Side-chain swaps in an antibody Fv against a DUF2384 domain-containing protein

This site on an alphaproteobacterial DUF2384 domain-containing protein mixes acidic side chains, exposed loop backbone and hydrophobic helix surfaces. A binder has to cover the nonpolar parts while making up for the water it strips from the polar ones. All structures and outcomes here are computed, and none is measured.

Target sequence: MQRADLVAAGGTYDLSEVRELFGAISRQAIDKKARDGSLLAVPGPGNSRRYPTLQFSDDGSLVQGLRQVRAALPTTDPWAVLNFLVNPDPRLGGRAPIALLHGGEVAIVVEAAKRMGEQGA

Starting Fv: VH: QVQLQQPGAELVKPGASVKLSCKASGYTSTLNYFNWVKQRPGQGLEWIGNVRASKGETNYNEKFKNKATLTVDTSSSTAYMQLSSLTSDDSAFYYCVRKYIRGFAYWGQGTLVTVSA VL: EIVMTQAAPSVPVTPGESVSISCRSSKSLFNVVYENLLNWFLQRPGQSPQLLIYRASMRASGVPDRFSGSGSETAFTLRTSRVEAEDVGVYYCMQNLELPYTFGSGTKLELK

The two are predicted to dock like this:
């Protein structure tokens, strides 16, 4: 477990909180968002799923570009995805990918994600 | 568009309590917080505390935890702040505020509380 | 608690001048997700505060582009070019990195 990455993310929501953010949609609809990569989930205690808060804006919407970034990464491991999102990247001027996504700069983050597979990024 | 409605003024006696309201309208997230801010006339701003719109979880500035009690009625999208044991130091504008984009973007017009005999 | 310092309590200006207002924090306001969590507000006479800048440098919707924010970590500047009469009021900085959220004491922009 990459606990440091969760602390950097500002913690997690549980399923009921995420459902509330999306207007009380079904668990199946949440699972679909997780499967298509637009919603990041990590394993929690027991068999629970947890949803890092960093991917949400104050209005409850998902940050744009997460699906595209995840498609560009060389891994599907949710902890590796979280690690990429929170760590400063030299190709991004020393800024964290997640900060750039919240600023709408999706294309440059996707490019950095593609380069991660080269030389261990 | 988010709007926060507050009553304009409250006149209260020393030693009494007052309960201020802040009604949110427009599209709002229930996991966002209502923040409360104090401003004495002609003076600066102090953050009092906040309450989560959906579950009523609170955080208080230590300076105010024995003065203010924050609650929320989720069915009406209304936050409340009760101020107790009022003194002249409590005479102030009290604003409710909600975040958007990691800034305090939505402000009510404030309620002027006047504590006078 | 993070102390926010605005050293200048007032700044007299002539319409059309450019002006800068400074704010310092007792601790770095950097957050890895949102970067510098520093807000600037303008409170015009008789009005509630209006958000001008968030995240140290991002202009809020509807705010004229003559307002800009800069700085990082502990030192921040709000700049406004070509001051207009509607820019008169008190400017506050605020950190929302950690509770309790705290404001600077304000800098009043006054016409000469």
């Amino acid at each position: 477990m990459q606990r440091a990455d969760l602390v950097a993310a500002g913690g997690t929501y549980d399923l009921s909180e995420v459902r509330e953010l999306f207007g009380a949609i079904s668990r199946q609809a949440i699972d679909k968002k997780a499967r298509d990569g637009s919603l990041l989930a990590v394993p929690g205690p027991g068999n629970s799923r947890r949803y890092p808060t960093l991917q949400f804006s104050d209005d409850g919407s998902l940050v744009q570009g997460l699906r595209q970034v995840r498609a560009a990464l060389p891994t599907t491991d949710p902890w590796a995805v979280l690690n990429f999102l929170v760590n400063p990247d030299p190709r991004l001027g020393g800024r964290a990918p997640i900060a750039l996504l919240h600023g709408g700069e999706v294309a440059i983050v996707v490019e950095a994600a593609k380069r991660m597979g080269e030389q261990g990024a | 568009q988010v709007q926060l409605q507050q009553p304009g003024a409250e006149l209260v006696k020393p030693g009494a309590s007052v309960k201020l309201s802040c009604k949110a309208s427009g599209y709002t997230s229930t996991l966002n917080y209502f923040n409360w801010v104090k401003q004495r006339p002609g003076q600066g701003l102090e953050w009092i505390g906040n309450v989560r719109a959906s579950k009523g979880e609170t955080n208080y500035n230590e300076k105010f935890k024995n003065k203010a009690t924050l609650t929320v009625d989720t069915s009406s999208s209304t936050a409340y702040m009760q101020l107790s044991s009022l003194t002249s130091d409590d005479s102030a504008f009290y604003y409710c505020v909600r975040k958007y984009i990691r800034g305090f973007a939505y402000w009510g017009q404030g309620t002027l509380v006047t504590v006078s005999a | 608690e993070i102390v926010m310092t605005q050293a200048a309590p007032s700044v007299p200006v002539t319409p059309g001048e450019s002006v800068s207002i400074s704010c310092r924090s007792s601790k770095s306001l950097f957050n890895v997700v949102y970067e510098n969590l520093l807000n600037w507000f303008l409170q015009r006479p008789g009005q509630s505060p209006q958000l001008l800048i968030y995240r140290a440098s991002m202009r809020a919707s509807g705010v004229p582009d003559r307002f800009s924010g800069s700085g990082s970590e502990t030192a921040f500047t709000l700049r406004t070019s070509r001051v207009e009469a509607e820019d008169v009021g008190v400017y506050y900085c605020m950190q929302n990195l950690e509770l309790p959220y705290t404001f600077g004491s304000g800098t009043k922009l006054e016409l000469k």

H: and L: mark the binder's heavy and light chains, and residues without a prefix belong to the target. Numbering is sequential along each chain, not by an antibody scheme.

Step 1 is H:p.Lys55Arg + H:p.Ile101Lys. In CDR-H2, H:Lys55 grazes Ser16, Glu17 and Glu20, while in CDR-H3 the backbone of H:Ile101 hydrogen-bonds to Asp58. The pair ranks higher than the start and becomes the running best. The arginine hydrogen-bonds to Ser16 and rests against Glu17, and the lysine keeps the backbone bond. Closer contact or added positive charge near the acids may be responsible.

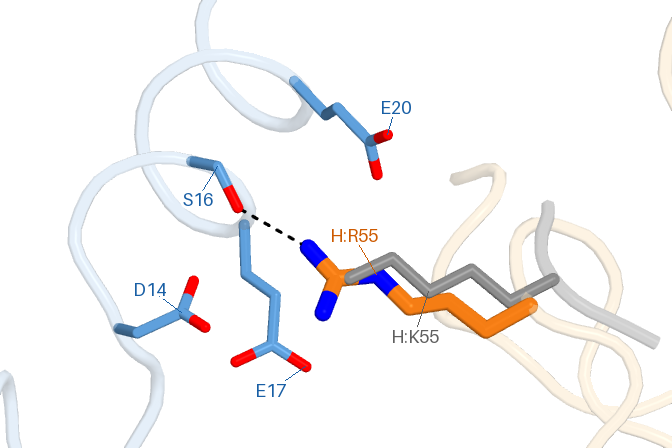
H:p.Lys55Arg beside Asp14, Ser16, Glu17 and Glu20, with the old side chain gray, the new one orange and target residues blue. Only one of the repeated predictions is pictured each time, with dashes for its possible hydrogen bonds; the discussion ignores those that don't recur across predictions.

Step 2 is H:p.Leu31Phe + L:p.Val33Gly. H:Leu31 in CDR-H1 lies against the patch around Tyr13 and Leu21, and L:Val33 in CDR-L1 against Leu54 and Ile98. The predicted effect is strongly negative, and both swaps are dropped. No reliable pose emerges, so contacts cannot explain it, although glycine would remove a hydrophobic anchor and might loosen the loop.

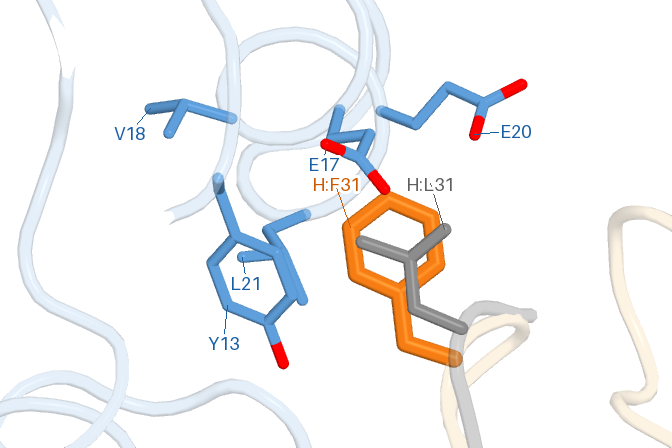
H:p.Leu31Phe with Tyr13, Glu17, Glu20 and Leu21.

Step 3 is H:p.Lys99Arg, at a CDR-H3 lysine that leans on Asp58. This swap is expected to help and joins the running best. Arginine keeps the contact and adds a salt bridge, probably because its guanidinium group pairs well with the carboxylate. Nearby, H:Tyr27 gains a hydrogen bond to the Asp58 backbone, while H:Arg102 stops packing against that residue.

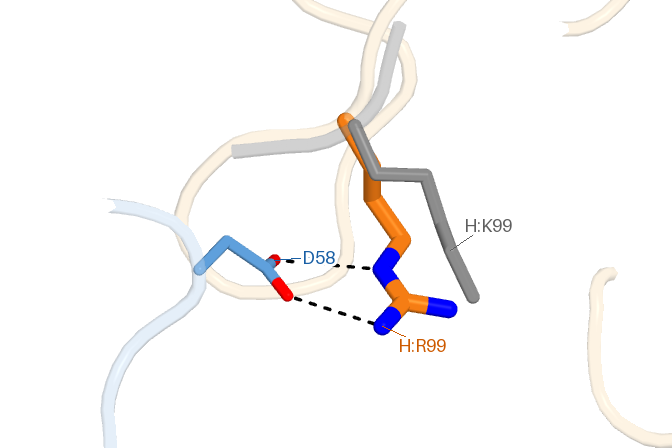
H:p.Lys99Arg next to Asp58.

Step 4 is H:p.Thr30Ile + H:p.Arg99Gly + L:p.Asn31Ser. H:Thr30 brushes Glu20, H:Arg99 pairs with Asp58, and L:Asn31 just reaches Ala8. The variant ranks far lower and is discarded. Isoleucine settles against Glu20 and Leu21, but glycine gives up the salt bridge and serine has no lasting contact. The lost Asp58 pairing is a likely cause, though it is not isolated here.

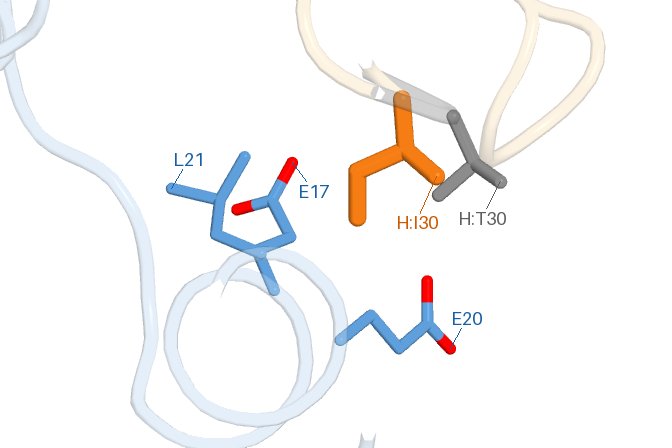
H:p.Thr30Ile with Glu17, Glu20 and Leu21.

Step 5 is L:p.Ala60Leu, at a CDR-L2 position with no stable target contact. It is predicted to be neutral, and the running best keeps alanine. Leucine also stays clear of the target, which probably explains the indifference. The H:Tyr27 bond to Asp58 and the H:Tyr100 contact with Asp59 disappear at no evident cost.

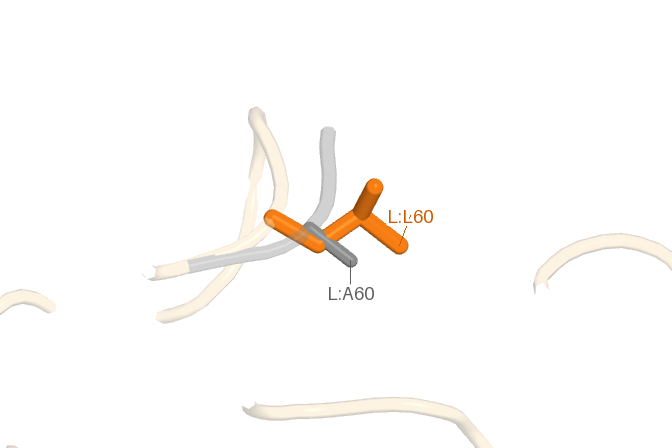
L:p.Ala60Leu, with no target residue near enough to draw.

Step 6 is H:p.Arg55His + H:p.Tyr100Phe. H:Arg55 touches Ser16 and Glu17 and now forms a salt bridge with Glu20, while H:Tyr100 in CDR-H3 lies against Asp59. Together the swaps are expected to hurt badly, and neither is kept. Phenylalanine preserves the Asp59 contact, but histidine only skims Glu17, and H:Ser54 loses its hydrogen bond to Glu20. A shorter, mostly neutral side chain may serve this acidic patch poorly.

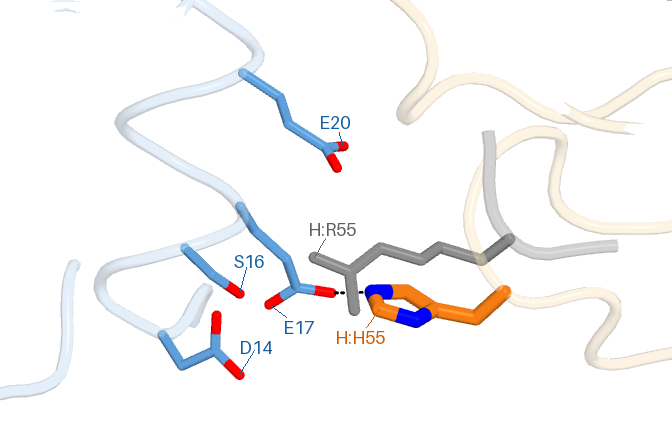
H:p.Arg55His with Asp14, Ser16, Glu17 and Glu20.

Step 7 is H:p.Asn32Tyr + H:p.Arg55Lys. H:Asn32 in CDR-H1 hydrogen-bonds to the Asp58 backbone, and H:Arg55 engages Ser16, Glu17 and Glu20. The pair ranks lower and is set aside. Tyrosine makes only glancing contact with Asp58, as does lysine with Glu20, and neighboring CDR-H1 contacts fall away. The bulky ring may disturb that loop, but the two effects cannot be separated.

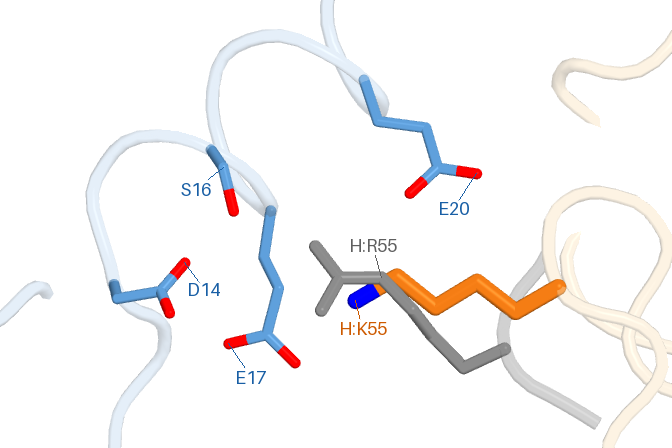
H:p.Arg55Lys with Asp14, Ser16, Glu17 and Glu20.

Step 8 is L:p.Val33Tyr + L:p.Arg55Lys. L:Val33 nestles among Ala9, Leu54 and Ile98, and L:Arg55 in CDR-L2 hydrogen-bonds to the Ala99 backbone. The combination is predicted to be highly deleterious and is dropped. With no dependable pose, any reason is conjecture: tyrosine may overfill the valine's space, or lysine may miss the backbone bond.

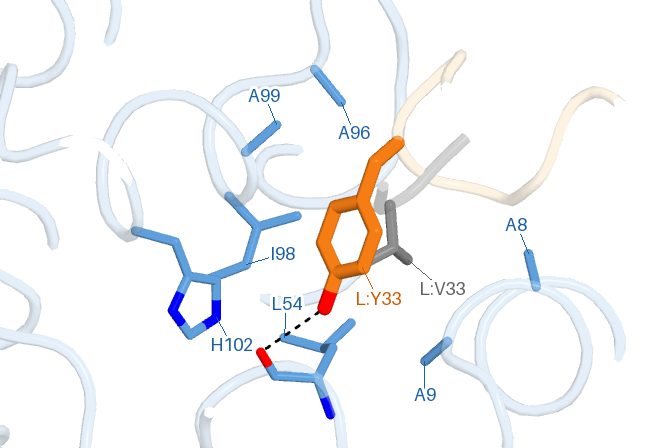
L:p.Val33Tyr among target residues including Ala9, Leu54 and Ile98.

Step 9 is L:p.Tyr34Phe, at a CDR-L1 ring that rests on the target's His102. The design ranks far lower, so tyrosine stays. Phenylalanine keeps the same packing, leaving the drop unexplained by these contacts. The tyrosine does hydrogen-bond to the Phe56 backbone in the starting model, which suggests a role for its hydroxyl.

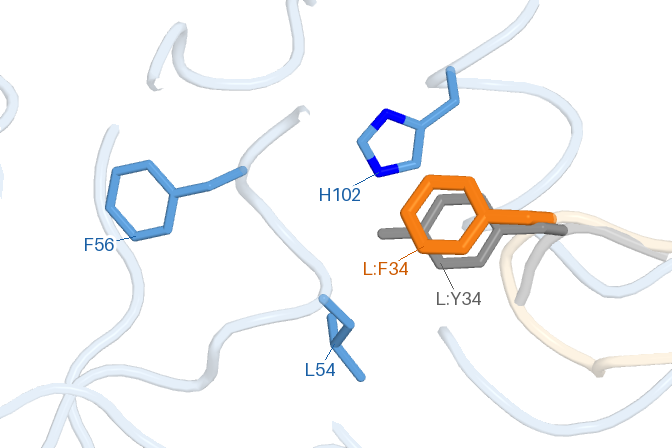
L:p.Tyr34Phe with Leu54, Phe56 and His102.

Step 10 is H:p.Tyr100Asp, replacing the ring that lies against Asp59. The predicted effect is large and negative, and the swap is not kept. Aspartate hardly reaches Asp59, and H:Tyr27, H:Ser29 and H:Lys101 lose contacts with that loop, although L:Tyr34 regains its Phe56 bond. Repulsion from Asp58 and Asp59 is the likely reason.

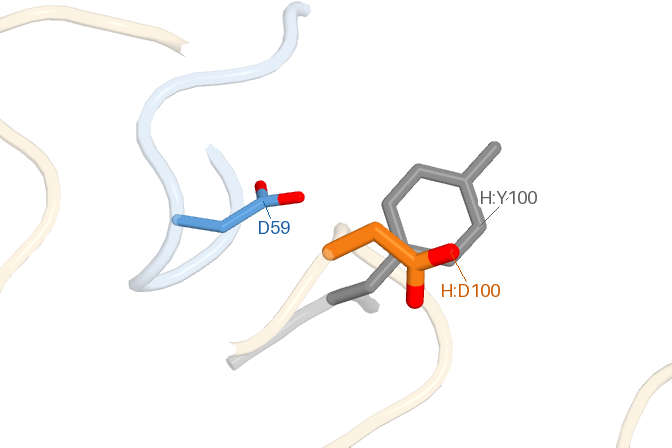
H:p.Tyr100Asp near Asp59, with the old binder laid onto the new pose.

Step 11 is L:p.Arg55Gly, at the arginine bonded to the Ala99 backbone. It is expected to hurt severely, and the running best stands. Glycine makes no sustained contact, and CDR-H1 also loses contacts with Asp58 and Asp59. The arginine may therefore help to seat the whole Fv.

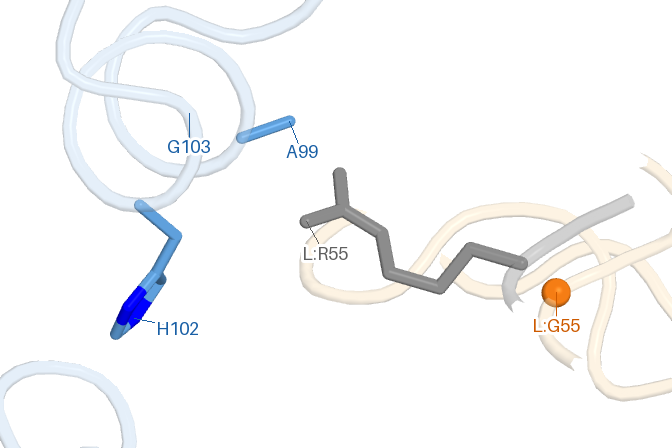
L:p.Arg55Gly with Ala99, His102 and Gly103.

Step 12 is H:p.Tyr100Lys + H:p.Arg102His, both in CDR-H3. H:Tyr100 leans on Asp59, and H:Arg102 bonds to Asp58 through its own backbone. The pair is predicted to be beneficial and enters the running best. Lysine only brushes Asp58 and Asp59, whereas histidine keeps the backbone bond, fits against Ser57 and Asp58, and adds a hydrogen bond to the Asp58 backbone. H:Lys101 gains contacts with Ser57 and Asp59, and L:Tyr34 bonds to Phe56, while some CDR-H1 contacts lapse. A snugger histidine and a lysine charge near the acids could both contribute.

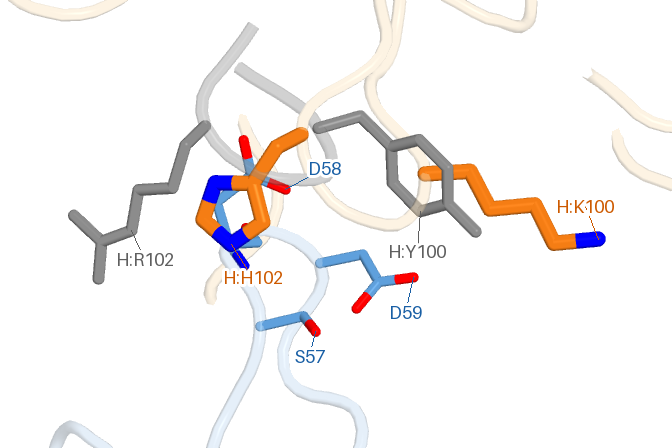
H:p.Tyr100Lys + H:p.Arg102His with Ser57, Asp58 and Asp59.

Step 13 is H:p.Ser54Val + L:p.Tyr34Ile + L:p.Asn96Tyr. H:Ser54 grazes Glu20, L:Tyr34 engages Phe56 and the target's His102, and L:Asn96 in CDR-L3 skims Asp58. This set ranks far lower and is discarded. Valine loses contact, the new tyrosine stays marginal, and isoleucine keeps the His102 packing without the Phe56 bond. H:His102 also loses its bond to the Asp58 backbone, and L:Arg55 nears the like-charged Arg95. As in step 9, losing the L:Tyr34 hydroxyl may matter.

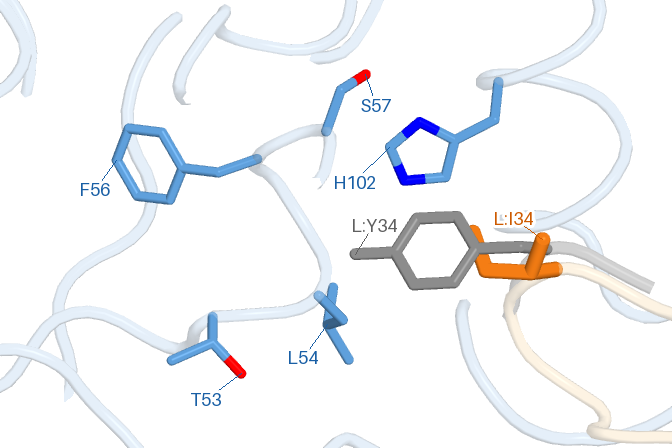
L:p.Tyr34Ile with Thr53, Leu54, Phe56, Ser57 and His102.

Step 14 is H:p.Leu31Phe + H:p.Arg55Lys + L:p.Val32Ile. H:Leu31 contacts Tyr13, Leu21 and Gly60, H:Arg55 pairs with Glu20, and L:Val32 in CDR-L1 lightly touches Val86, Ala96, Ile98 and Ala99. The predicted effect is positive, and all three are kept. Phenylalanine spreads across Tyr13, Glu17, Glu20 and Leu21, lysine retains the salt bridge, and isoleucine fits against Pro88 and Ala96. Fuller nonpolar packing plausibly explains the gain. Since phenylalanine is tolerated here, the glycine is the likelier cause of the drop in step 2.

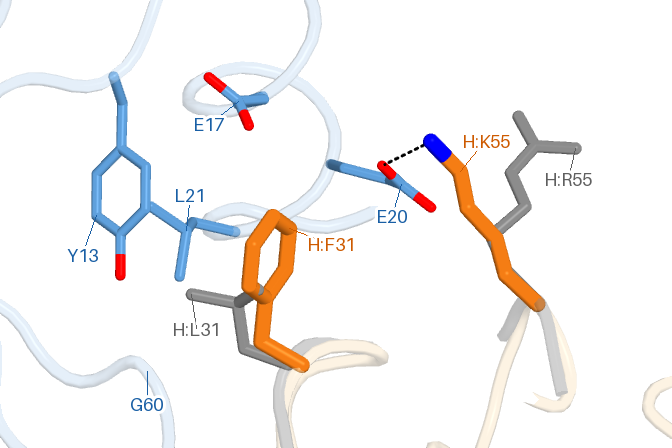
H:p.Leu31Phe + H:p.Arg55Lys with Tyr13, Glu17, Glu20, Leu21 and Gly60.

The step 14 design is the best overall, ranking far higher than the start with a confidently predicted interface. It carries H:p.Leu31Phe + H:p.Lys99Arg + H:p.Tyr100Lys + H:p.Ile101Lys + H:p.Arg102His + L:p.Val32Ile, with H:55 back at its original lysine.

Final Fv: VH: QVQLQQPGAELVKPGASVKLSCKASGYTSTFNYFNWVKQRPGQGLEWIGNVRASKGETNYNEKFKNKATLTVDTSSSTAYMQLSSLTSDDSAFYYCVRRKKHGFAYWGQGTLVTVSA VL: EIVMTQAAPSVPVTPGESVSISCRSSKSLFNIVYENLLNWFLQRPGQSPQLLIYRASMRASGVPDRFSGSGSETAFTLRTSRVEAEDVGVYYCMQNLELPYTFGSGTKLELK

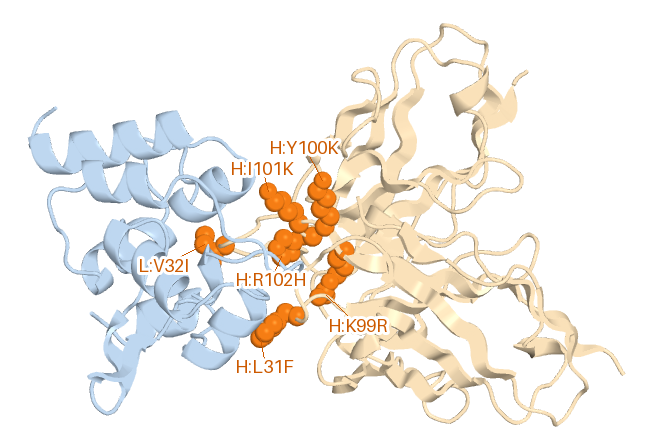
The final complex, with the target pale blue, the binder pale orange and side chains that differ from the start as orange spheres.

The predictions favor a basic, hydrogen-bonding CDR-H3 against Ser57, Asp58 and Asp59. H:Arg99 is the only gain shown by a single swap, while H:Lys100, H:Lys101 and H:His102 are supported in combinations. Near Glu20, the models favor arginine or lysine at H:55 alongside H:Arg52, with a sizeable hydrophobic residue at H:31 covering Tyr13 and Leu21.

On the light chain, they favor branched aliphatic residues at L:32 and L:33, tyrosine with its hydroxyl at L:34, and arginine at L:55 reaching the Ala99 backbone. The clearest things to avoid for predicted binding are aspartate at H:100, phenylalanine at L:34 and glycine at L:55. Combined swaps also argue, less firmly, against glycine or tyrosine at L:33, glycine at H:99, histidine at H:55 and tyrosine at H:32.